# Side-chain recognition of a probable Arthrobacter phosphoglycerate mutase by a minibinder

The target was a probable phosphoglycerate mutase from Arthrobacter.

Target sequence: MLALVRHGETDWNSAGRLQGHTDIPLNELGRRQANDAGAKLATEEWNLLVSSPLRRARETAEIIGKHVGLSISCTLPGLIERDFRDAEGTVLLGMDRPEIDKVLLASEPEAEVAARSIATLQELVNANPDQRIIVVAHGTLIRVTMGLLRGEAHAHVINGEAIELDPDLLLGFEAEHVAG

Starting binder: SEFTEEEIRDDFSTYFNAIMDITLEKGIKFPTEEEKDKLFEAFKKKRREKGPKAKNVLDIMTFEEFLEILNQ

Predicted structure:
Amino acid sequence: MLALVRHGETDWNSAGRLQGHTDIPLNELGRRQANDAGAKLATEEWNLLVSSPLRRARETAEIIGKHVGLSISCTLPGLIERDFRDAEGTVLLGMDRPEIDKVLLASEPEAEVAARSIATLQELVNANPDQRIIVVAHGTLIRVTMGLLRGEAHAHVINGEAIELDPDLLLGFEAEHVAG
Amino acid sequence: SEFTEEEIRDDFSTYFNAIMDITLEKGIKFPTEEEKDKLFEAFKKKRREKGPKAKNVLDIMTFEEFLEILNQ
Repeated sequence: MLALVRHGETDWNSAGRLQGHTDIPLNELGRRQANDAGAKLATEEWNLLVSSPLRRARETAEIIGKHVGLSISCTLPGLIERDFRDAEGTVLLGMDRPEIDKVLLASEPEAEVAARSIATLQELVNANPDQRIIVVAHGTLIRVTMGLLRGEAHAHVINGEAIELDPDLLLGFEAEHVAG
Repeated sequence: SEFTEEEIRDDFSTYFNAIMDITLEKGIKFPTEEEKDKLFEAFKKKRREKGPKAKNVLDIMTFEEFLEILNQ
């Protein structure tokens, strides 16, 4: 069983600033969200804790780890958030559709986020059979990953939320063989 | 049931972050700061009405309700 956890809130989340690869830390609410997530996850037993390399994900994982009795085993570069490129840090409030379209056009395609995420998670599960794994990552990454694995749009993932993923869904997933 | 001002602001921060993400996903116009203030007052009222049993902030005020508030 995997639990995919979205990191806690940051000041850029609160300010409506577009946040991808920029390494913004948790804010105080984000630390409380991580604490709550850890307390909920501690009602079950877990074997492995991994995270995205970004600070907000690592800090969330460290807080969860104290509740479940695990240290971060490794960071996984394939789990880094969507790259918004030149749009990083843009304040979204009041943006009209043409401005939004420009932001999205410049950004890493969601299909590529899902592809690298699924490949990374498949490697993790294959290397750790029958393990219960906590994976701390990011909102867009978790949403698009679950959408592709289940074949339907996934609901928004809230900061600190844990989404359960059956590893059989990962192991049975064949990227539609687009043969390049 | 009563919520502290801090608890309501924390829930709204989580709610508003979710709204901003969904708005980006759908490619629709983002709220202004004035509209955010209007949303906060609406959210606060719904939070008090729904009480502590509503745990997901999007169950307190749905994305559809967000759209209705801004289109009024």

All structures and binding outcomes described here were computational predictions, and none came from an experiment.

## 1. Candidate E33R

The predicted outcome of E33R was no real change in binding. This residue in the binder's second helix only grazed target L93, as either glutamate or arginine, so its charge appeared to matter little. The starting binder remained the parent sequence, the best design so far.

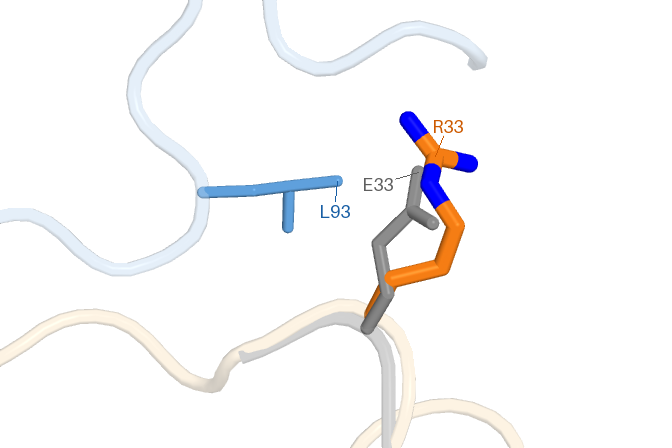
E33R beside target L93, with the old side chain in gray, the new one in orange and target residues in blue. Each close-up shows one of several predicted models, with close polar atoms joined by dashes; the description keeps to bonds found in a majority of the models.

## 2. Candidate E6D+K36F+V57R

E6D+K36F+V57R greatly weakened predicted binding. Binder E6, K36 and V57 had made only glancing contact with target R32, S14 and I158, respectively. The candidate could not be placed reliably on the target, leaving the responsible mutation unknown, and was discarded.

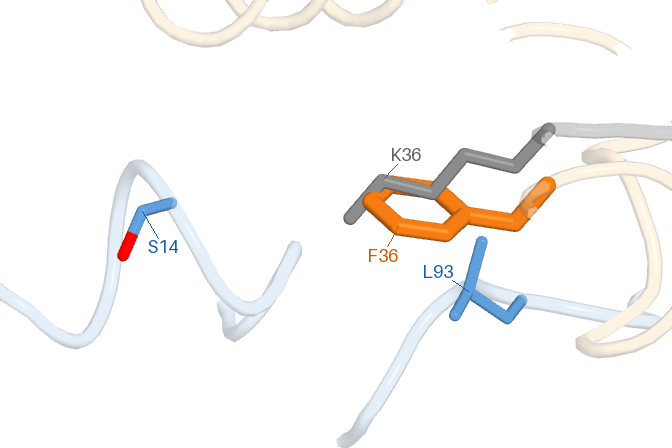
K36F with target S14 and L93.

## 3. Candidate L24Y

L24Y made the binder a far weaker predicted partner than the parent sequence. The leucine, in the first helix, had rested against target F84 and L104. Tyrosine contacted target I100 and L104, hydrogen-bonded to R82 and formed a backbone hydrogen bond with R97, while binder M20 lost target L92. The larger, more polar side chain may have fitted this hydrophobic patch poorly despite the new bonds. Leucine was retained.

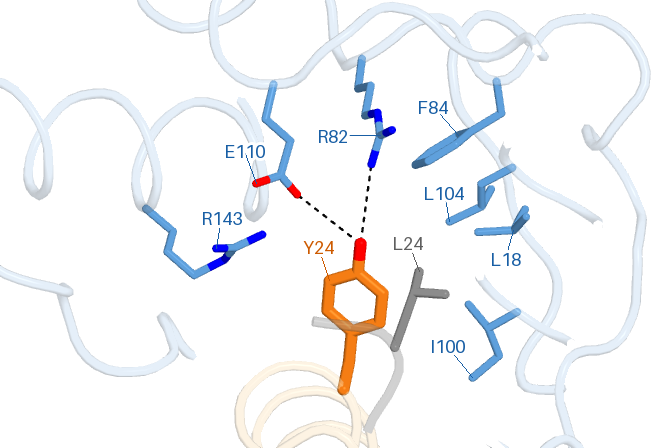
L24Y among target R82, F84, I100 and L104.

## 4. Candidate F30I

The next mutation, F30I, was predicted to help binding. In the loop after the binder's first helix, phenylalanine had lain against target L92, L93, M95 and I100, with a backbone-to-backbone hydrogen bond to M95. Isoleucine kept L92, I100 and that bond, and added another with the G94 backbone.

Binder M20 also reached target G16 and binder L24 reached I100, although binder N17 lost its hydrogen bond to target N159. A smaller hydrophobic side chain may have let the two loops pair more closely. This candidate became the parent sequence.

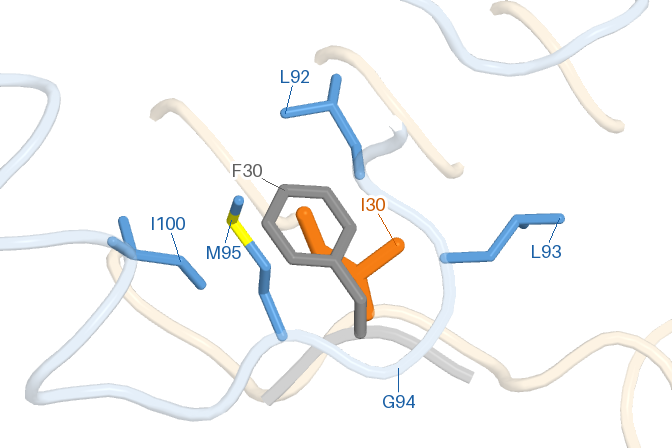
F30I with target L92, L93, G94, M95 and I100.

## 5. Candidate N56H

With N56H, computed target engagement improved over the parent sequence. The asparagine, in a binder loop, had made no lasting target contact, whereas histidine settled against target I158. Its ring plausibly offered the isoleucine a broader surface, outweighing the loss of contact between binder M20 and target L93. The mutation was carried forward.

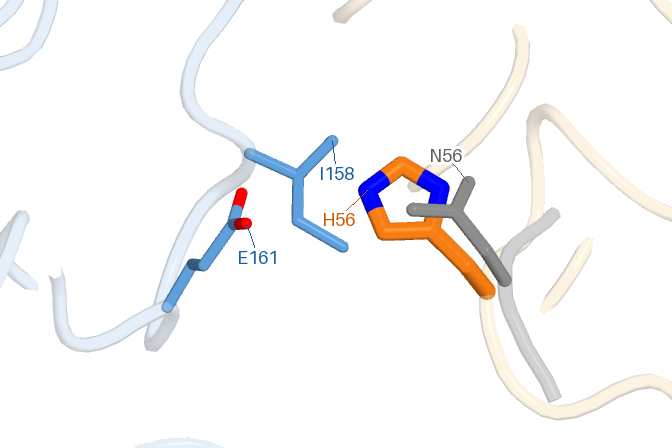
N56H near target I158 and E161.

## 6. Candidate S1Q

The binder bearing S1Q was expected to engage the target about as tightly as the parent sequence. Neither residue at the binder's N-terminus made a persistent target contact, and serine stayed.

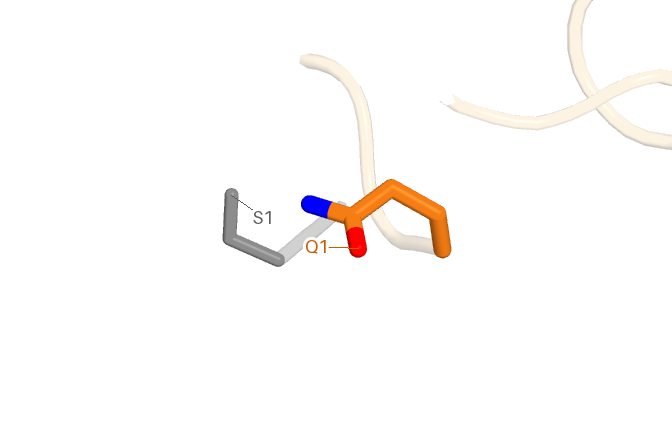
S1Q with the old binder laid onto the new pose and no target residue near enough to draw.

## 7. Candidate I22M

The modelled outcome of I22M was essentially unchanged binding. Both side chains leaned from the first helix onto target H156, suggesting that either a branched or a flexible hydrophobic residue could cover that ring. Isoleucine was kept.

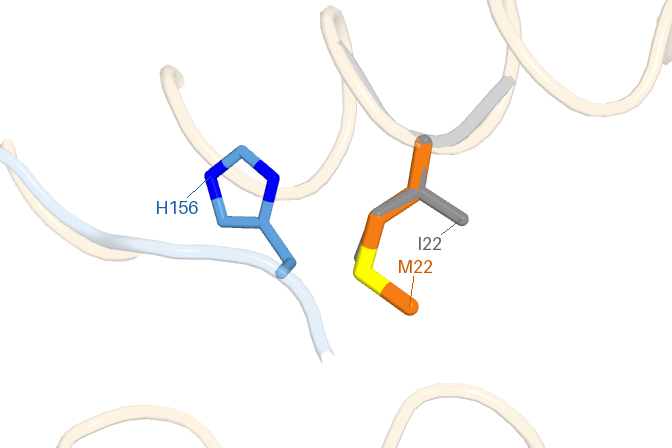
I22M beside target H156.

## 8. Candidate N17S+M20V+T32N

N17S+M20V+T32N strengthened predicted binding. In the first helix, N17 had hydrogen-bonded to target E9 and rested on N13, whereas serine only brushed N13 and N159. Valine at binder position 20 contacted target L92, where methionine had contacted G16. Binder loop residue 32 remained peripheral, skimming target L93 as well as G94.

Binder I30 and E33 both gained packing against target L93. The smaller helix residues may have seated the binder better against the two leucines, but no single mutation could be credited. All three entered the parent sequence.

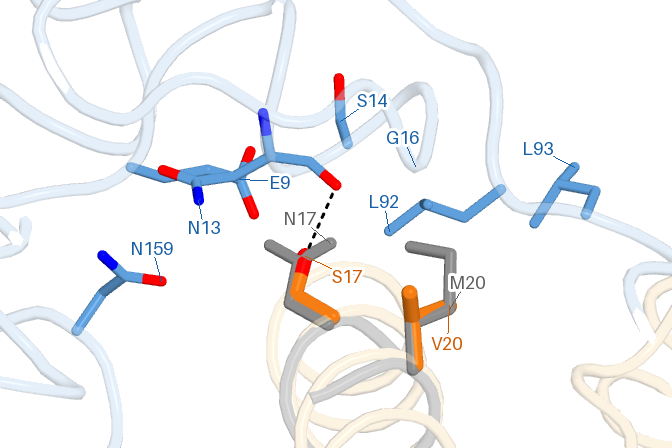
N17S+M20V with target E9, N13, G16, L92 and N159.

## 9. Candidate S13A+A18V+E25N

S13A+A18V+E25N left the binder far less able to bind in the prediction, with no dependable model of the complex. In the first helix, S13 had hydrogen-bonded to target E9, A18 had lain against H156, and E25 had formed a salt bridge with R143. Alanine lacks the hydroxyl, valine needs more room and asparagine lacks the charge, so any of them could have contributed. None was adopted.

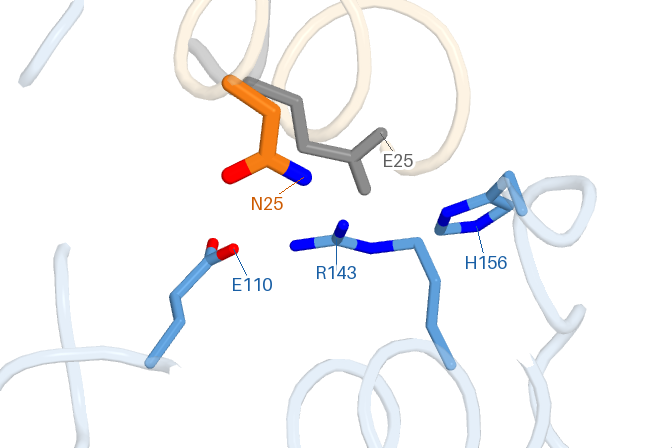
E25N near target E110, R143 and H156.

## 10. Candidate D10E+S17N+V20M

The combination D10E+S17N+V20M was predicted to hurt binding severely. Glutamate at binder position 10 preserved aspartate's salt bridge to target R32 and contact with L29. The two reversions restored earlier contacts, binder N17 with target E9 and N13, and binder M20 with G16 instead of L92. Binder I30 lost target L93.

This was consistent with a preference for the smaller residues at 17 and 20, although the longer acid at 10 could also have been responsible. The parent sequence stood.

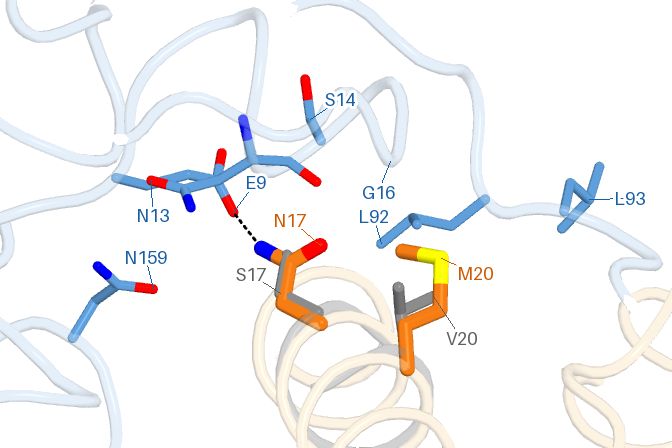
S17N+V20M with target E9, N13, G16, L92 and L93.

## 11. Candidate E33A

With E33A, computed engagement was comparable to that of the parent sequence. Glutamate had by now been resting against target L93, and alanine gave up that contact, which therefore seemed dispensable. The mutation was not taken forward.

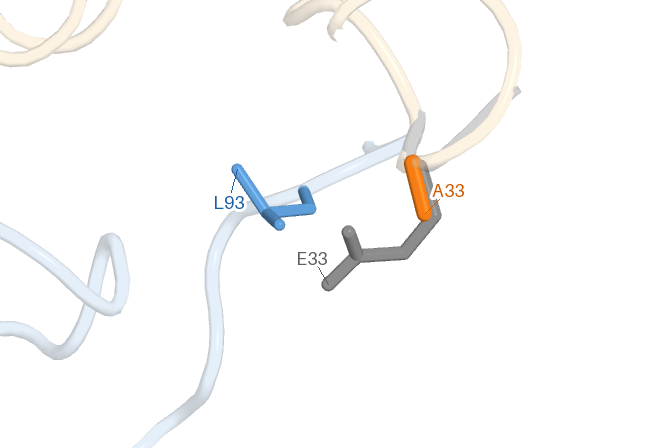
E33A beside target L93.

## 12. Candidate K29N

The binder bearing K29N was predicted to hold the target about as tightly as the parent sequence. Both residues at this loop position lay against target D96, and asparagine added a hydrogen bond to the target R97 backbone. That bond may have offset the loss of a positive charge near the aspartate. Lysine remained.

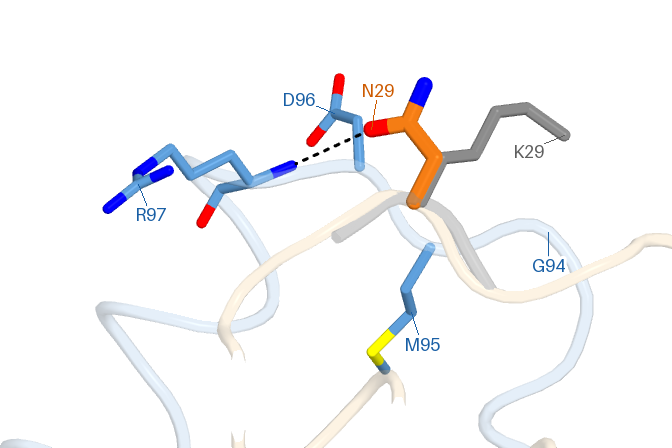
K29N near target D96 and R97.

## 13. Candidate L24I+I30Q+K36Y

The predicted outcome of L24I+I30Q+K36Y was a large loss of binding. Binder residue 24 exchanged target I100 and L104 for L92. Glutamine at 30 kept its hydrophobic neighbours but lost the backbone bond to target G94, and tyrosine at 36 lost a faint contact with target S14. Binder V20 and E33 also parted from target L92 and L93, respectively.

Altered branching at 24 and a polar amide at 30 were both plausible causes, but their effects could not be separated. The candidate was dropped.

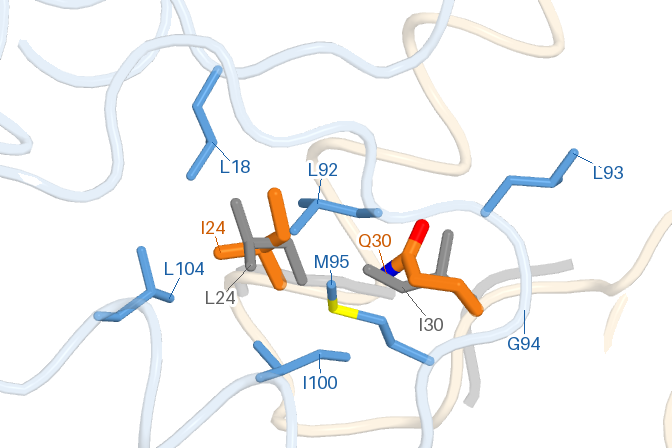
L24I+I30Q with target L92, L93, G94, I100 and L104.

## 14. Candidate I30K

I30K sharply weakened modelled binding. Lysine retained isoleucine's contacts with target L92, L93 and I100 and the backbone bonds to G94 and M95, so lost contacts did not explain the result. The likely cost was placing a charged group among hydrophobic side chains, where water could less easily solvate it. Isoleucine stayed.

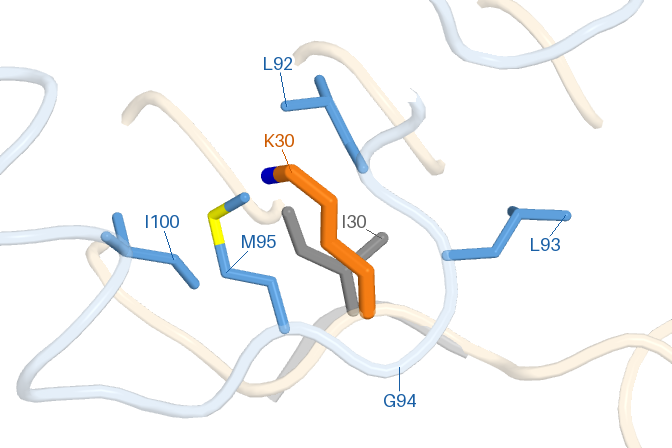
I30K with target L92, L93, G94, M95 and I100.

## 15. Candidate S13W

S13W made the binder a weaker predicted partner than the parent sequence. Tryptophan traded serine's hydrogen bond to target E9 for contact with L29. Binder S17 took up a bond to E9, while binder K29 lost target D96. The bulky ring may have shifted the helix from a site better suited to a small hydroxyl, and serine was retained.

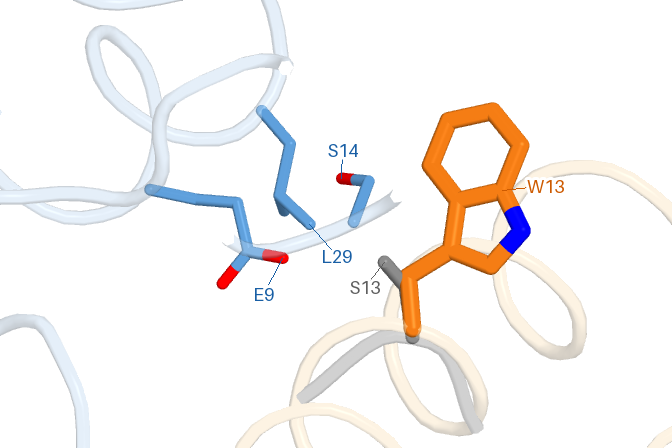
S13W near target E9, S14 and L29.

## 16. Candidate E33M

The mutation E33M was predicted to make little difference to binding. Methionine lay against target L93 as glutamate had, and a more hydrophobic side chain brought no evident benefit. The parent sequence was unchanged.

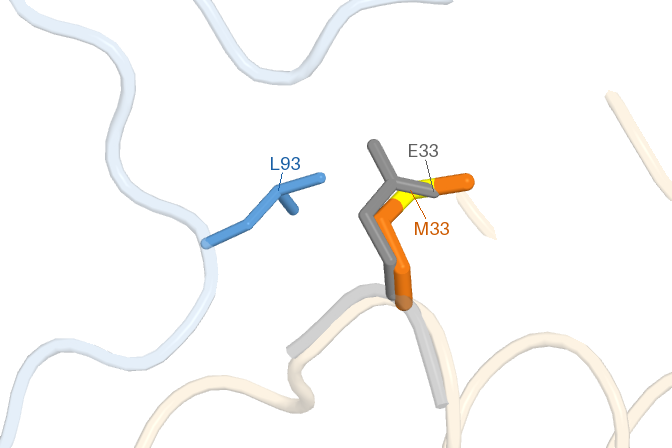
E33M beside target L93.

## What the predictions favored

The best design was candidate 8, which carried N17S+M20V+F30I+T32N+N56H. Its predicted binding was far better than that of the starting binder, and its interface was modelled with confidence.

Final binder: SEFTEEEIRDDFSTYFSAIVDITLEKGIKIPNEEEKDKLFEAFKKKRREKGPKAKHVLDIMTFEEFLEILNQ

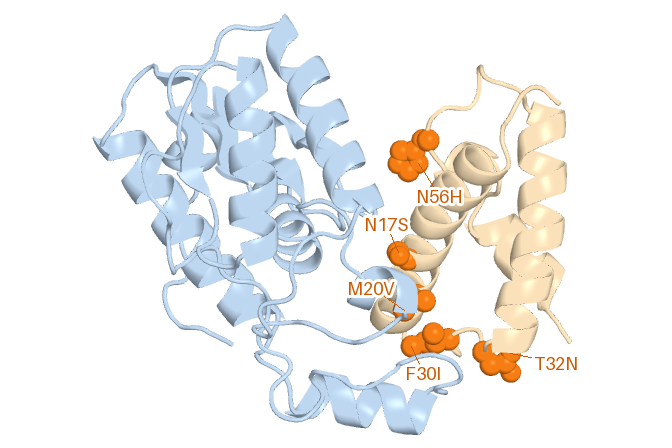
The final complex, with the target in pale blue, the binder in pale orange and the side chains that differ from the start as orange spheres.

The predictions favored aliphatic binder side chains against the target's hydrophobic patch: V20 on L92, L24 on I100 and L104, and I30 on L92, L93 and I100. Binder F16 also covered target L93, and the backbones of binder I30 and P31 paired with the target loop at G94 and M95. Histidine was favored at binder position 56, against target I158, while serine at 17 and valine at 20 were supported only as part of a group.

Along the first helix, the best model placed binder acids opposite target arginines: E6 and D10 with R32, D21 with R6, and E25 with R143. Binder S13 and T14 hydrogen-bonded to target E9 and Q33, and binder A18 and I22 covered target H156. Most of these were never varied alone, so their individual worth remained uncertain.

Binder positions 1, 22, 29 and 33 tolerated the substitutions tried. The predictions argued against lysine at 30, tyrosine at 24 and tryptophan at 13, where a suitable size and polarity appeared to matter more than keeping or adding contacts.